The target is translation elongation factor EFG/EF2 domain-containing protein.

Target sequence: MTAVTATGEAFPPRPVRGVRARYVLQGGCGPFADAVVDFEPWEEGVHLEVAAGATVYGGAASQEGLARYHAALAEGVRAELAEQLPDAMVALALVVRRTGVHDVDTSEYAYRRAGQVAVREVLALLGAGGAGR

Starting minibinder: SEEEALIRAVIYEAVEARGADPARVEPVFEEMMERMAETGRRRFPFNVRTLQRVAFRWLNIRP

The two are predicted to dock like this:
Amino acid sequence: MTAVTATGEAFPPRPVRGVRARYVLQGGCGPFADAVVDFEPWEEGVHLEVAAGATVYGGAASQEGLARYHAALAEGVRAELAEQLPDAMVALALVVRRTGVHDVDTSEYAYRRAGQVAVREVLALLGAGGAGR
Amino acid sequence: SEEEALIRAVIYEAVEARGADPARVEPVFEEMMERMAETGRRRFPFNVRTLQRVAFRWLNIRP
């Protein structure tokens, strides 16, 4: 049993902000996704939100393209939470603050993987519990 | 506004339930409102129990 959540408790147990959702393979040719998101307590579900001041870097993306990347990011988050915390009530707003785009290498697949990474980062931060702070 | 008063009342109840300092109510309210405005979240959960649970988790914010 981790200190993150107990059975029946809501995830996240507190706001966790500035989480890096990054999936980049070495070698120069491969999937690229890089985002910064906040995990904020909210009502049940994973509620995708884009911050008013959110930025996009790297390359150009249409609003439709960004929406698909962000939807994939949210799906990766949902999938990883179901895997890692099957007994927790997932109740959060997933707030996107930055989105990195590479014209060739960014894909919905890359962003789905980035969502899984973001969950692992959040769980690591919550497991550290501020002991080193 | 009516919504703001409700939110404050919910936060106050969460503070009492945790035995926390009532001085936390206004800072938590201000943080919640600021984050909602920043993210475009214009409505609160209508269920009082759900809103209490959200407020309870927000009380864990370090200043």
């Amino acid at each position: 049993m981790t200190a993150v959540t107990a059975t029946g408790e809501a995830f996240p147990p507190r706001p966790v902000r500035g989480v890096r959702a990054r999936y980049v393979l070495q070698g120069g040719c491969g999937p690229f996704a890089d985002a910064v998101v906040d995990f904020e307590p909210w009502e049940e579900g994973v509620h995708l939100e884009v911050a008013a001041g959110a930025t996009v870097y790297g390359g150009a993306a249409s609003q439709e393209g960004l929406a698909r990347y962000h939807a994939a990011l949210a799906e990766g988050v949902r999938a990883e939470l179901a895997e890692q915390l099957p007994d927790a009530m997932v109740a959060l707003a997933l707030v996107v603050r930055r989105t990195g785009v590479h014209d060739v290498d960014t894909s919905e697949y890359a962003y789905r993987r980035a969502g899984q990474v973001a969950v692992r980062e959040v769980l690591a931060l919550l497991g550290a519990g501020g002991a080193g702070r | 506004s009516e919504e703001e008063a409700l939110i404050r009342a919910v936060i106050y109840e969460a503070v009492e339930a945790r035995g926390a300092d009532p001085a936390r109510v206004e800072p938590v309210f201000e943080e919640m409102m600021e984050r909602m405005a920043e993210t475009g979240r214009r409505r609160f959960p209508f269920n009082v129990r759900t809103l209490q649970r959200v407020a309870f988790r927000w009380l864990n914010i370090r200043p």

All structures and binding effects here are model predictions, so experiments might show something different.

## Design 1

What does R35Q+F56R+W58Y do to the starting binder?

Predicted affinity increases, and this design becomes the incumbent, the one later mutations build on. In helix 2, Q35 gives up salt bridges to target D38 and E40 but packs against R17 and E40, possibly relieving repulsion from target R17 and R97. In helix 3, Y58 stays against target P41, adds P15, and hydrogen-bonds to E40 instead of the P41 backbone. Position 56 makes no steady contact either way. No single mutation can take the credit.

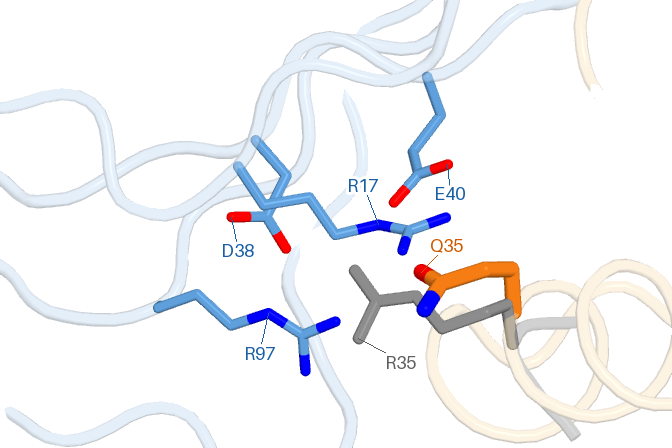
R35Q, with the old side chain gray, the new one orange, and target R17, D38, E40 and R97 blue. Here and below, any dashes link polar atoms that lie close in one sampled model; the text follows the consensus of the predictions, so the two can differ.

## Design 2

How does E38R+F46K fare?

It comes out ahead in the prediction, and both mutations are kept. Binder position 38, in helix 2, retains its backbone hydrogen bond to target A52 and trades a salt bridge with R97 for one with D38, despite the nearby positive charges of target R17 and R97. Binder loop position 46 has no lasting contact. The reason for the gain is unclear.

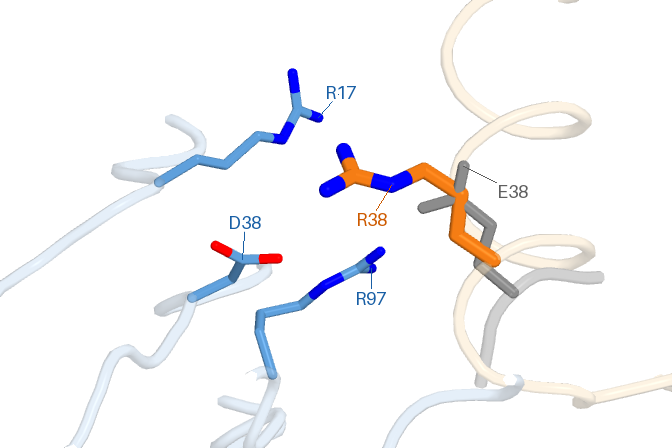
E38R beside target R17, D38 and R97.

## Design 3

What follows from Y58R+I61Y?

Predicted affinity decreases sharply, so the incumbent stays. Binder R58 forms a salt bridge with target E40 but leaves P15 and brings positive charge near R17. Binder Y61 keeps the contact with target P15 and adds R17, while binder V54 loses target P41. The salt bridge may not repay the repulsion and lost packing.

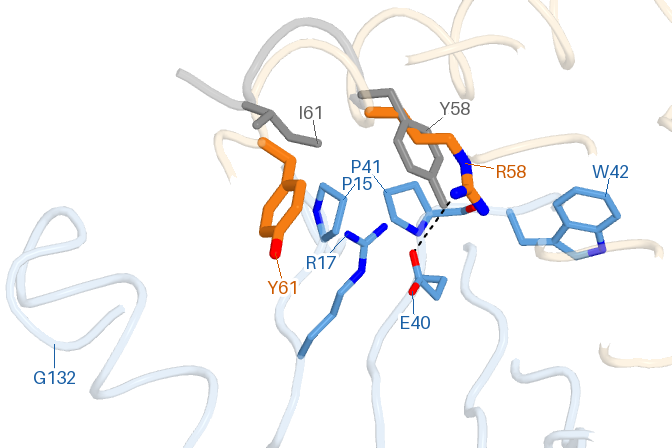
Y58R+I61Y with target P15, R17, E40 and P41.

## Design 4

Where does Q35N+R38Y+R57K land?

Far behind in the prediction, with no reliable bound structure. In the incumbent, R57 of helix 3 hydrogen-bonds to the target backbone at F11, P12, W42 and A91. Lysine keeps the charge but lacks arginine's broad array of donors, a plausible cause. The helix 2 mutations also put contacts with target E40 and D38 at risk.

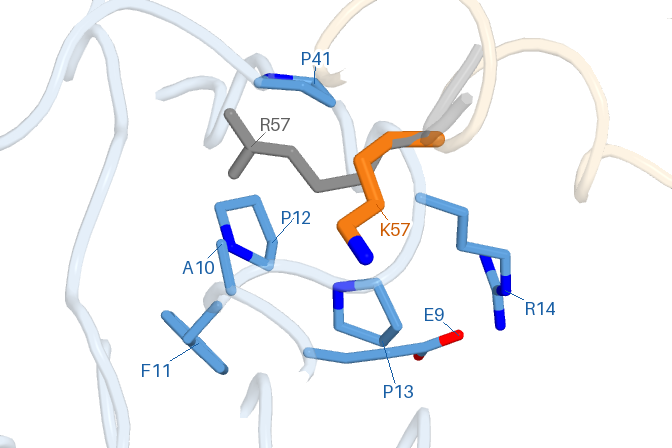
R57K near target residues E9 to R14 and P41.

## Design 5

What happens when Q35R+Y58W restores two starting residues?

The result is a much poorer predicted binder. Binder R35 regains salt bridges with target D38 and E40 but again sits near positive R17. Binder W58 hydrogen-bonds to the target's P41 backbone rather than E40, and binder R42 also pairs with target E40. Extra salt bridges evidently do not guarantee a gain.

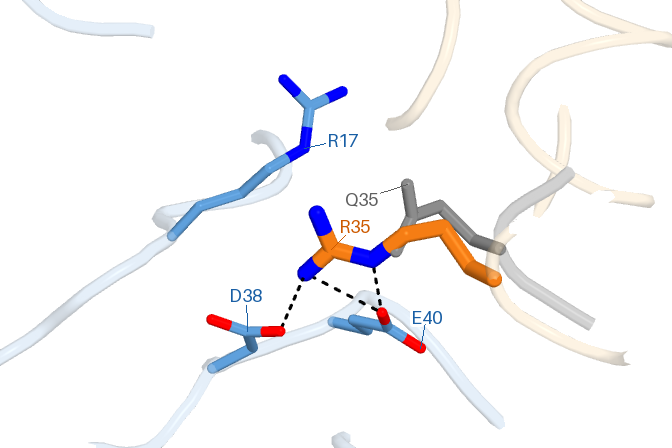
Q35R with target R17, D38 and E40.

## Design 6

How does T39E+Y58R compare with the incumbent?

It is expected to be a far weaker binder, and its placement is uncertain. Binder T39, in helix 2, had rested against target E49 and V95, where glutamate would face a like charge and a nonpolar side chain. Losing the binder's Y58 ring may also contribute.

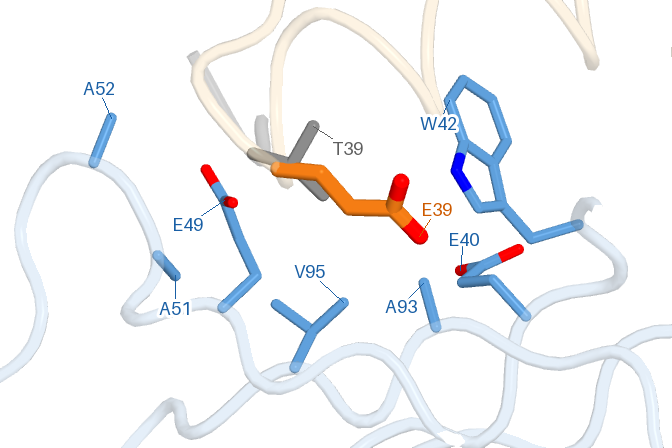
T39E overlaid on the incumbent's pose, near target W42, E49 and V95.

## Design 7

What is the effect of R57D+I61K+R62G?

Predicted affinity decreases greatly, and no dependable pose emerges. Aspartate cannot donate the hydrogen bonds that binder R57 gave the target backbone, and lysine puts charge where binder I61 met nonpolar target P15. Either could matter; binder R62 had no steady contact to lose.

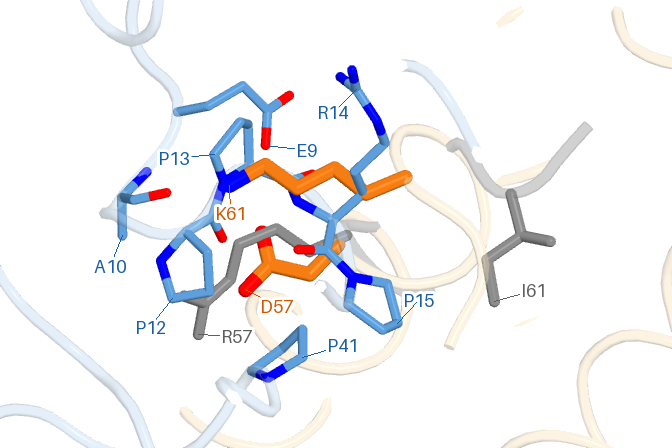
R57D+I61K laid onto the incumbent's pose, with target P12, P13, P15 and P41.

## Design 8

What comes of R41I+R57L+I61V?

This design falls far behind in the prediction and cannot be placed with confidence. The binder's loop residue R41 had lain against target W42 and formed a salt bridge with E49. Nonpolar side chains can replace neither that bridge nor the hydrogen bonds of binder R57, and valine may reach target P15 less well.

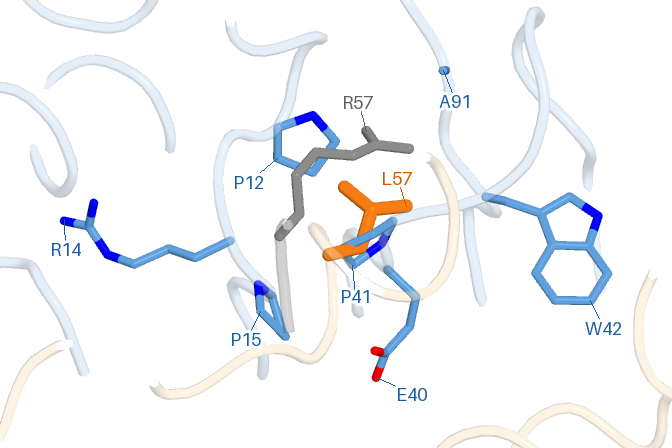
R57L superimposed on the incumbent's pose, with target P12, P41, W42 and A91.

## Design 9

How does the binder respond to R53Y+Y58E?

It becomes a much poorer predicted binder, without a trustworthy pose. Binder R53 only grazed target M89, so suspicion falls more on position 58, where glutamate removes the ring against target P15 and P41 and could repel E40.

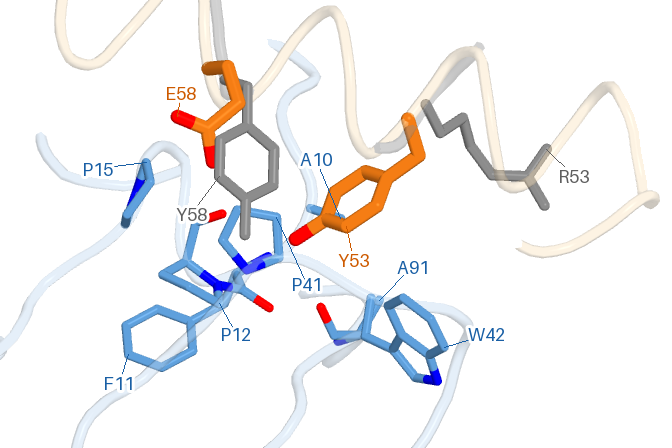
R53Y+Y58E overlaid on the incumbent's pose, near target P12, P15, P41 and W42.

## Design 10

What does R41H+R57N change?

Predicted affinity decreases steeply, leaving the binding mode unresolved. Asparagine can donate hydrogen bonds but is probably too short to span the target backbone sites that binder R57 reached. Histidine, mostly neutral, is unlikely to keep the salt bridge to target E49.

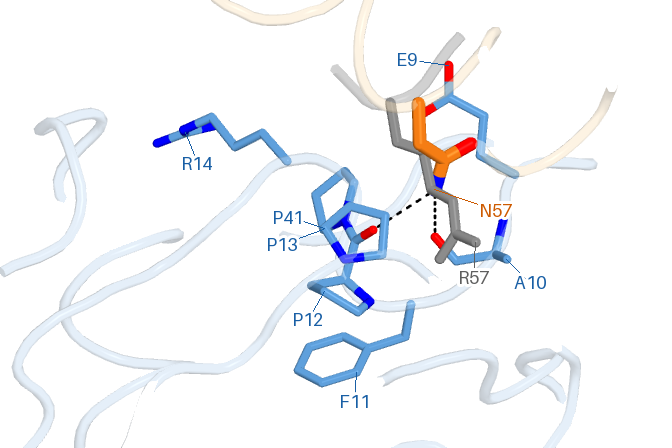
R57N with target residues E9 to R14 and P41.

## Design 11

How does R41S+N60E turn out?

A much weaker binder is expected. Binder S41 loses target W42 and E49. In helix 3, E60 rests against target R14 but lacks the hydrogen bond N60 made to the target's P13 backbone, consistent with losing the amide donor. Both losses may count.

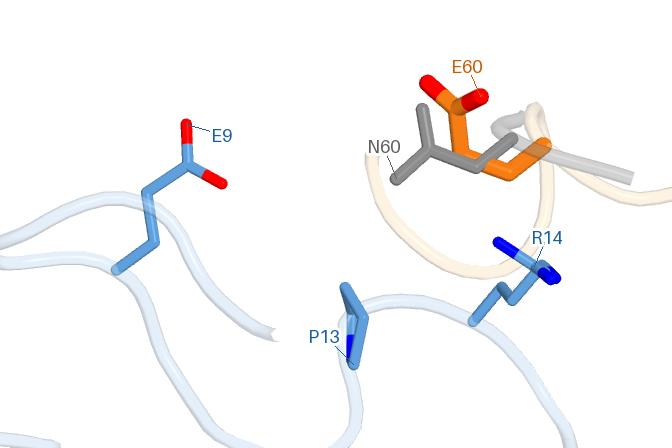
N60E beside target E9, P13 and R14.

## Design 12

What happens with R38W+Y58H?

It comes out far behind in the prediction, with no convincing docked arrangement. Tryptophan cannot form the binder's salt bridge to target D38, and histidine may be too short to link target P15, P41 and E40 as tyrosine did.

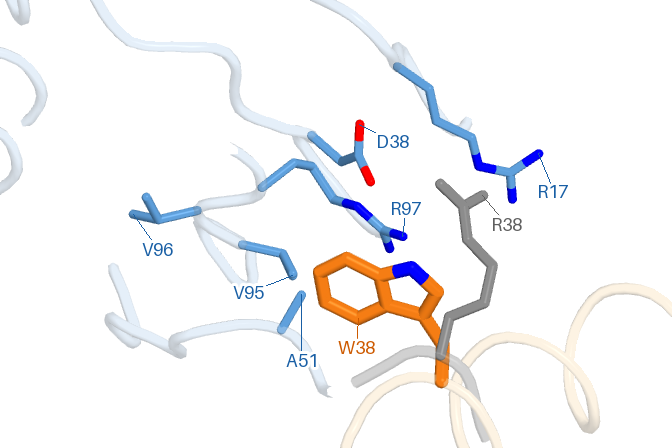
R38W laid onto the incumbent's pose, near target R17, D38, A51 and R97.

## Design 13

Where does R38F+R41H+R43K stand?

It is a poorer predicted binder. Binder F38 packs against target A51 and R97 and preserves the backbone bond to A52. Binder H41 loses target W42 and E49, perhaps the larger cost, though the bridge to target D38 goes too. Binder position 43 only brushes target W42 with either side chain.

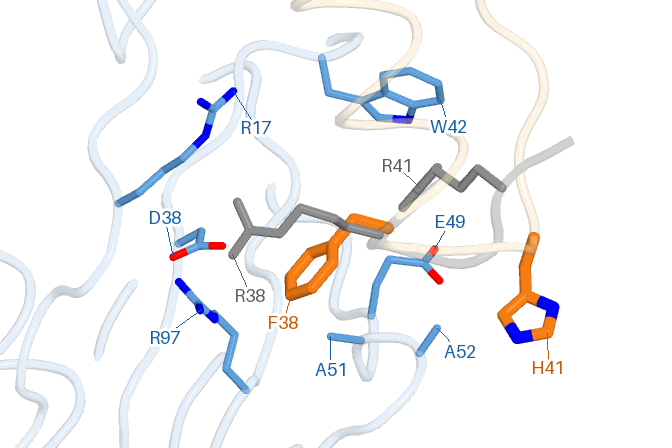
R38F+R41H with target D38, W42, E49, A51, A52 and R97.

## Design 14

What does V54E+R57L do?

Predicted affinity decreases greatly, and the complex cannot be modelled reliably. Binder V54, in helix 3, had nestled against target P41 and W42, where burying a charge is probably costly. Leucine also removes the hydrogen-bond donors of binder R57.

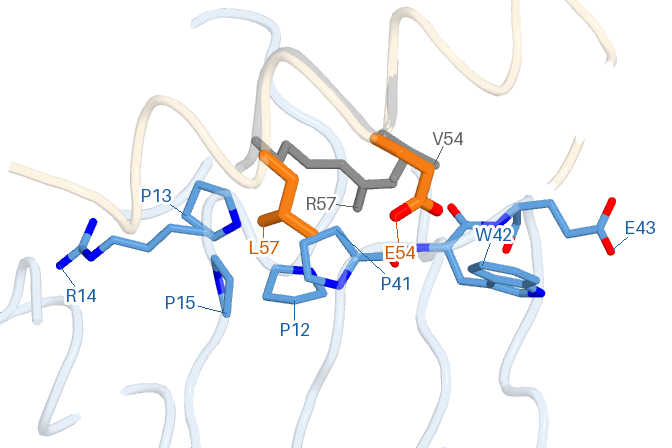
V54E+R57L superimposed on the incumbent's pose, with target P13, P41, W42 and E43.

## Design 15

What results from L6E+P27E?

This is a better predicted binder and becomes the incumbent. Neither position, in helices 1 and 2 respectively, steadily touches the target before or after. Elsewhere, binder R56 gains a salt bridge to target E9, and binder R57 gains packing against target A91. The effect seems indirect, and the contacts do not reveal how it arises.

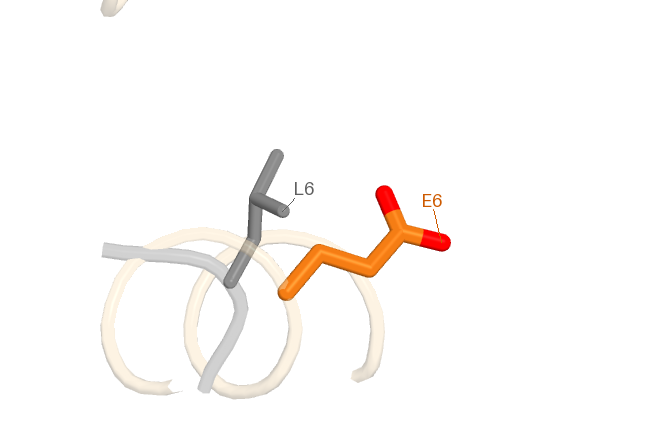
L6E, with no target residue close enough to draw.

## Design 16

How does M33R+R49K fare against the incumbent?

It is expected to be a far weaker binder. Neither position, in helices 2 and 3, has a steady target contact in either design. Binder Q35, R56 and R57 lose contacts with target R17, E9 and A91 respectively, while binder T39 and R53 gain target E49 and M89. The helices may shift, but direct contacts offer no explanation.

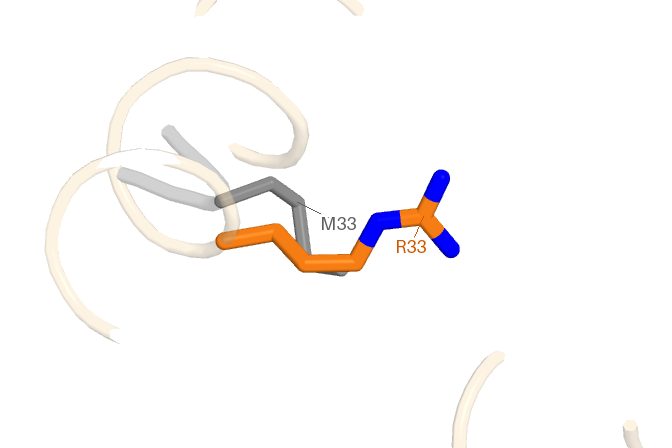
M33R, with no target residue within drawing range.

## Design 17

What is the outcome of R41S+Y58W?

Predicted affinity decreases sharply. Binder S41 leaves target W42 and holds E49 by a hydrogen bond instead of a salt bridge. Binder W58 loses target P15 and shifts its hydrogen bond from E40 to the P41 backbone, and the bridge to target E9 disappears. New contacts from binder M32, T39 and R42 apparently cannot compensate.

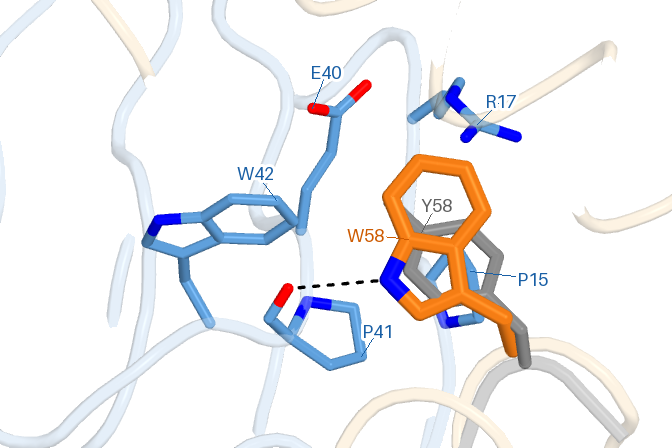
Y58W with target P15, R17, E40, P41 and W42.

## Design 18

What difference does E31Q+R53K make?

The design comes out behind in the prediction. In helix 2, Q31 replaces a salt bridge to target R17 with a hydrogen bond, and binder K53 loses faint contacts with target E9 and M89. Other contacts come and go, including loss of the bridge from binder R56 to target E9, so the missing charge at 31 is only one possible cause.

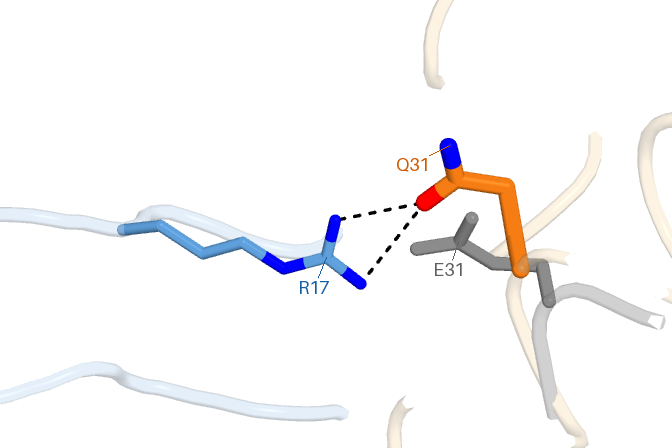
E31Q beside target R17.

## Design 19

How does R43E+V54A perform?

It is a much poorer predicted binder. Binder A54 still touches target W42 but no longer P41, suggesting that valine's extra bulk is useful. Binder E43 loses a glancing contact with target W42, and binder Q35, P45 and R57 each lose some packing.

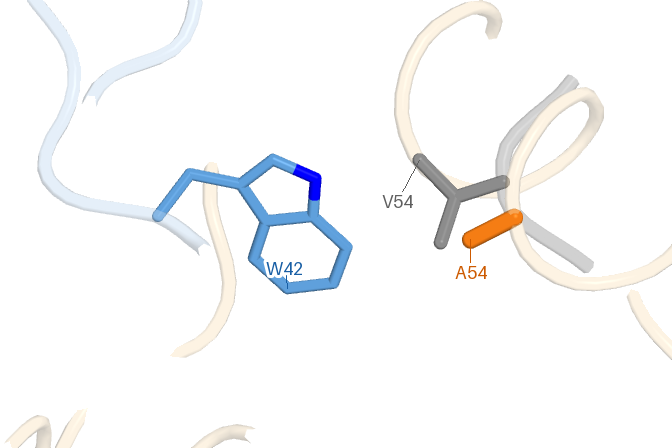
V54A near target W42, with the old binder laid onto the new pose.

## The final design

The best overall is design 15, carrying L6E+P27E+R35Q+E38R+F46K+F56R+W58Y. It is a far better predicted binder than the start, with a confidently modelled interface.

Final sequence: SEEEAEIRAVIYEAVEARGADPARVEEVFEEMMEQMARTGRRRFPKNVRTLQRVARRYLNIRP

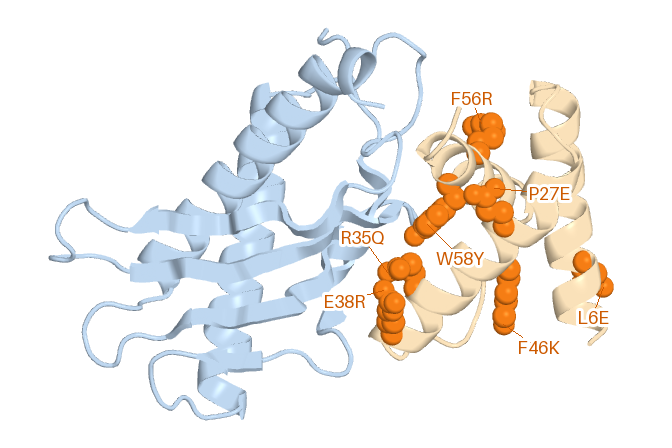
The final complex, with the target pale blue, the binder pale orange, and side chains that differ from the start as orange spheres.

## What this target wants

Mutations always came in groups, so preferences at single positions are inferences. In helix 3, the predictions favor arginine at 57 to donate hydrogen bonds to the target backbone, and tyrosine at 58 to cover target P15 and P41 while bonding to E40. Around them, nonpolar V54 and I61 supply packing, N60 bonds to the backbone of target P13, and R56 pairs with target E9.

Elsewhere on the binder, they favor arginine at 41 for target W42 and E49, glutamate at 31 for target R17, neutral glutamine at 35 among mixed charges, and threonine at 39 against target V95. Binder M36, P45 and T50 pack around target W42 and E43 but were never varied. Position 38 keeps its backbone bond to target A52 with several different side chains.

The predictions disfavor designs that replace binder R41, R57 or Y58, shrink V54, or put glutamate at 39 or 54. They also argue against trading packing for extra salt bridges, or assuming that positions away from the interface can change without consequence.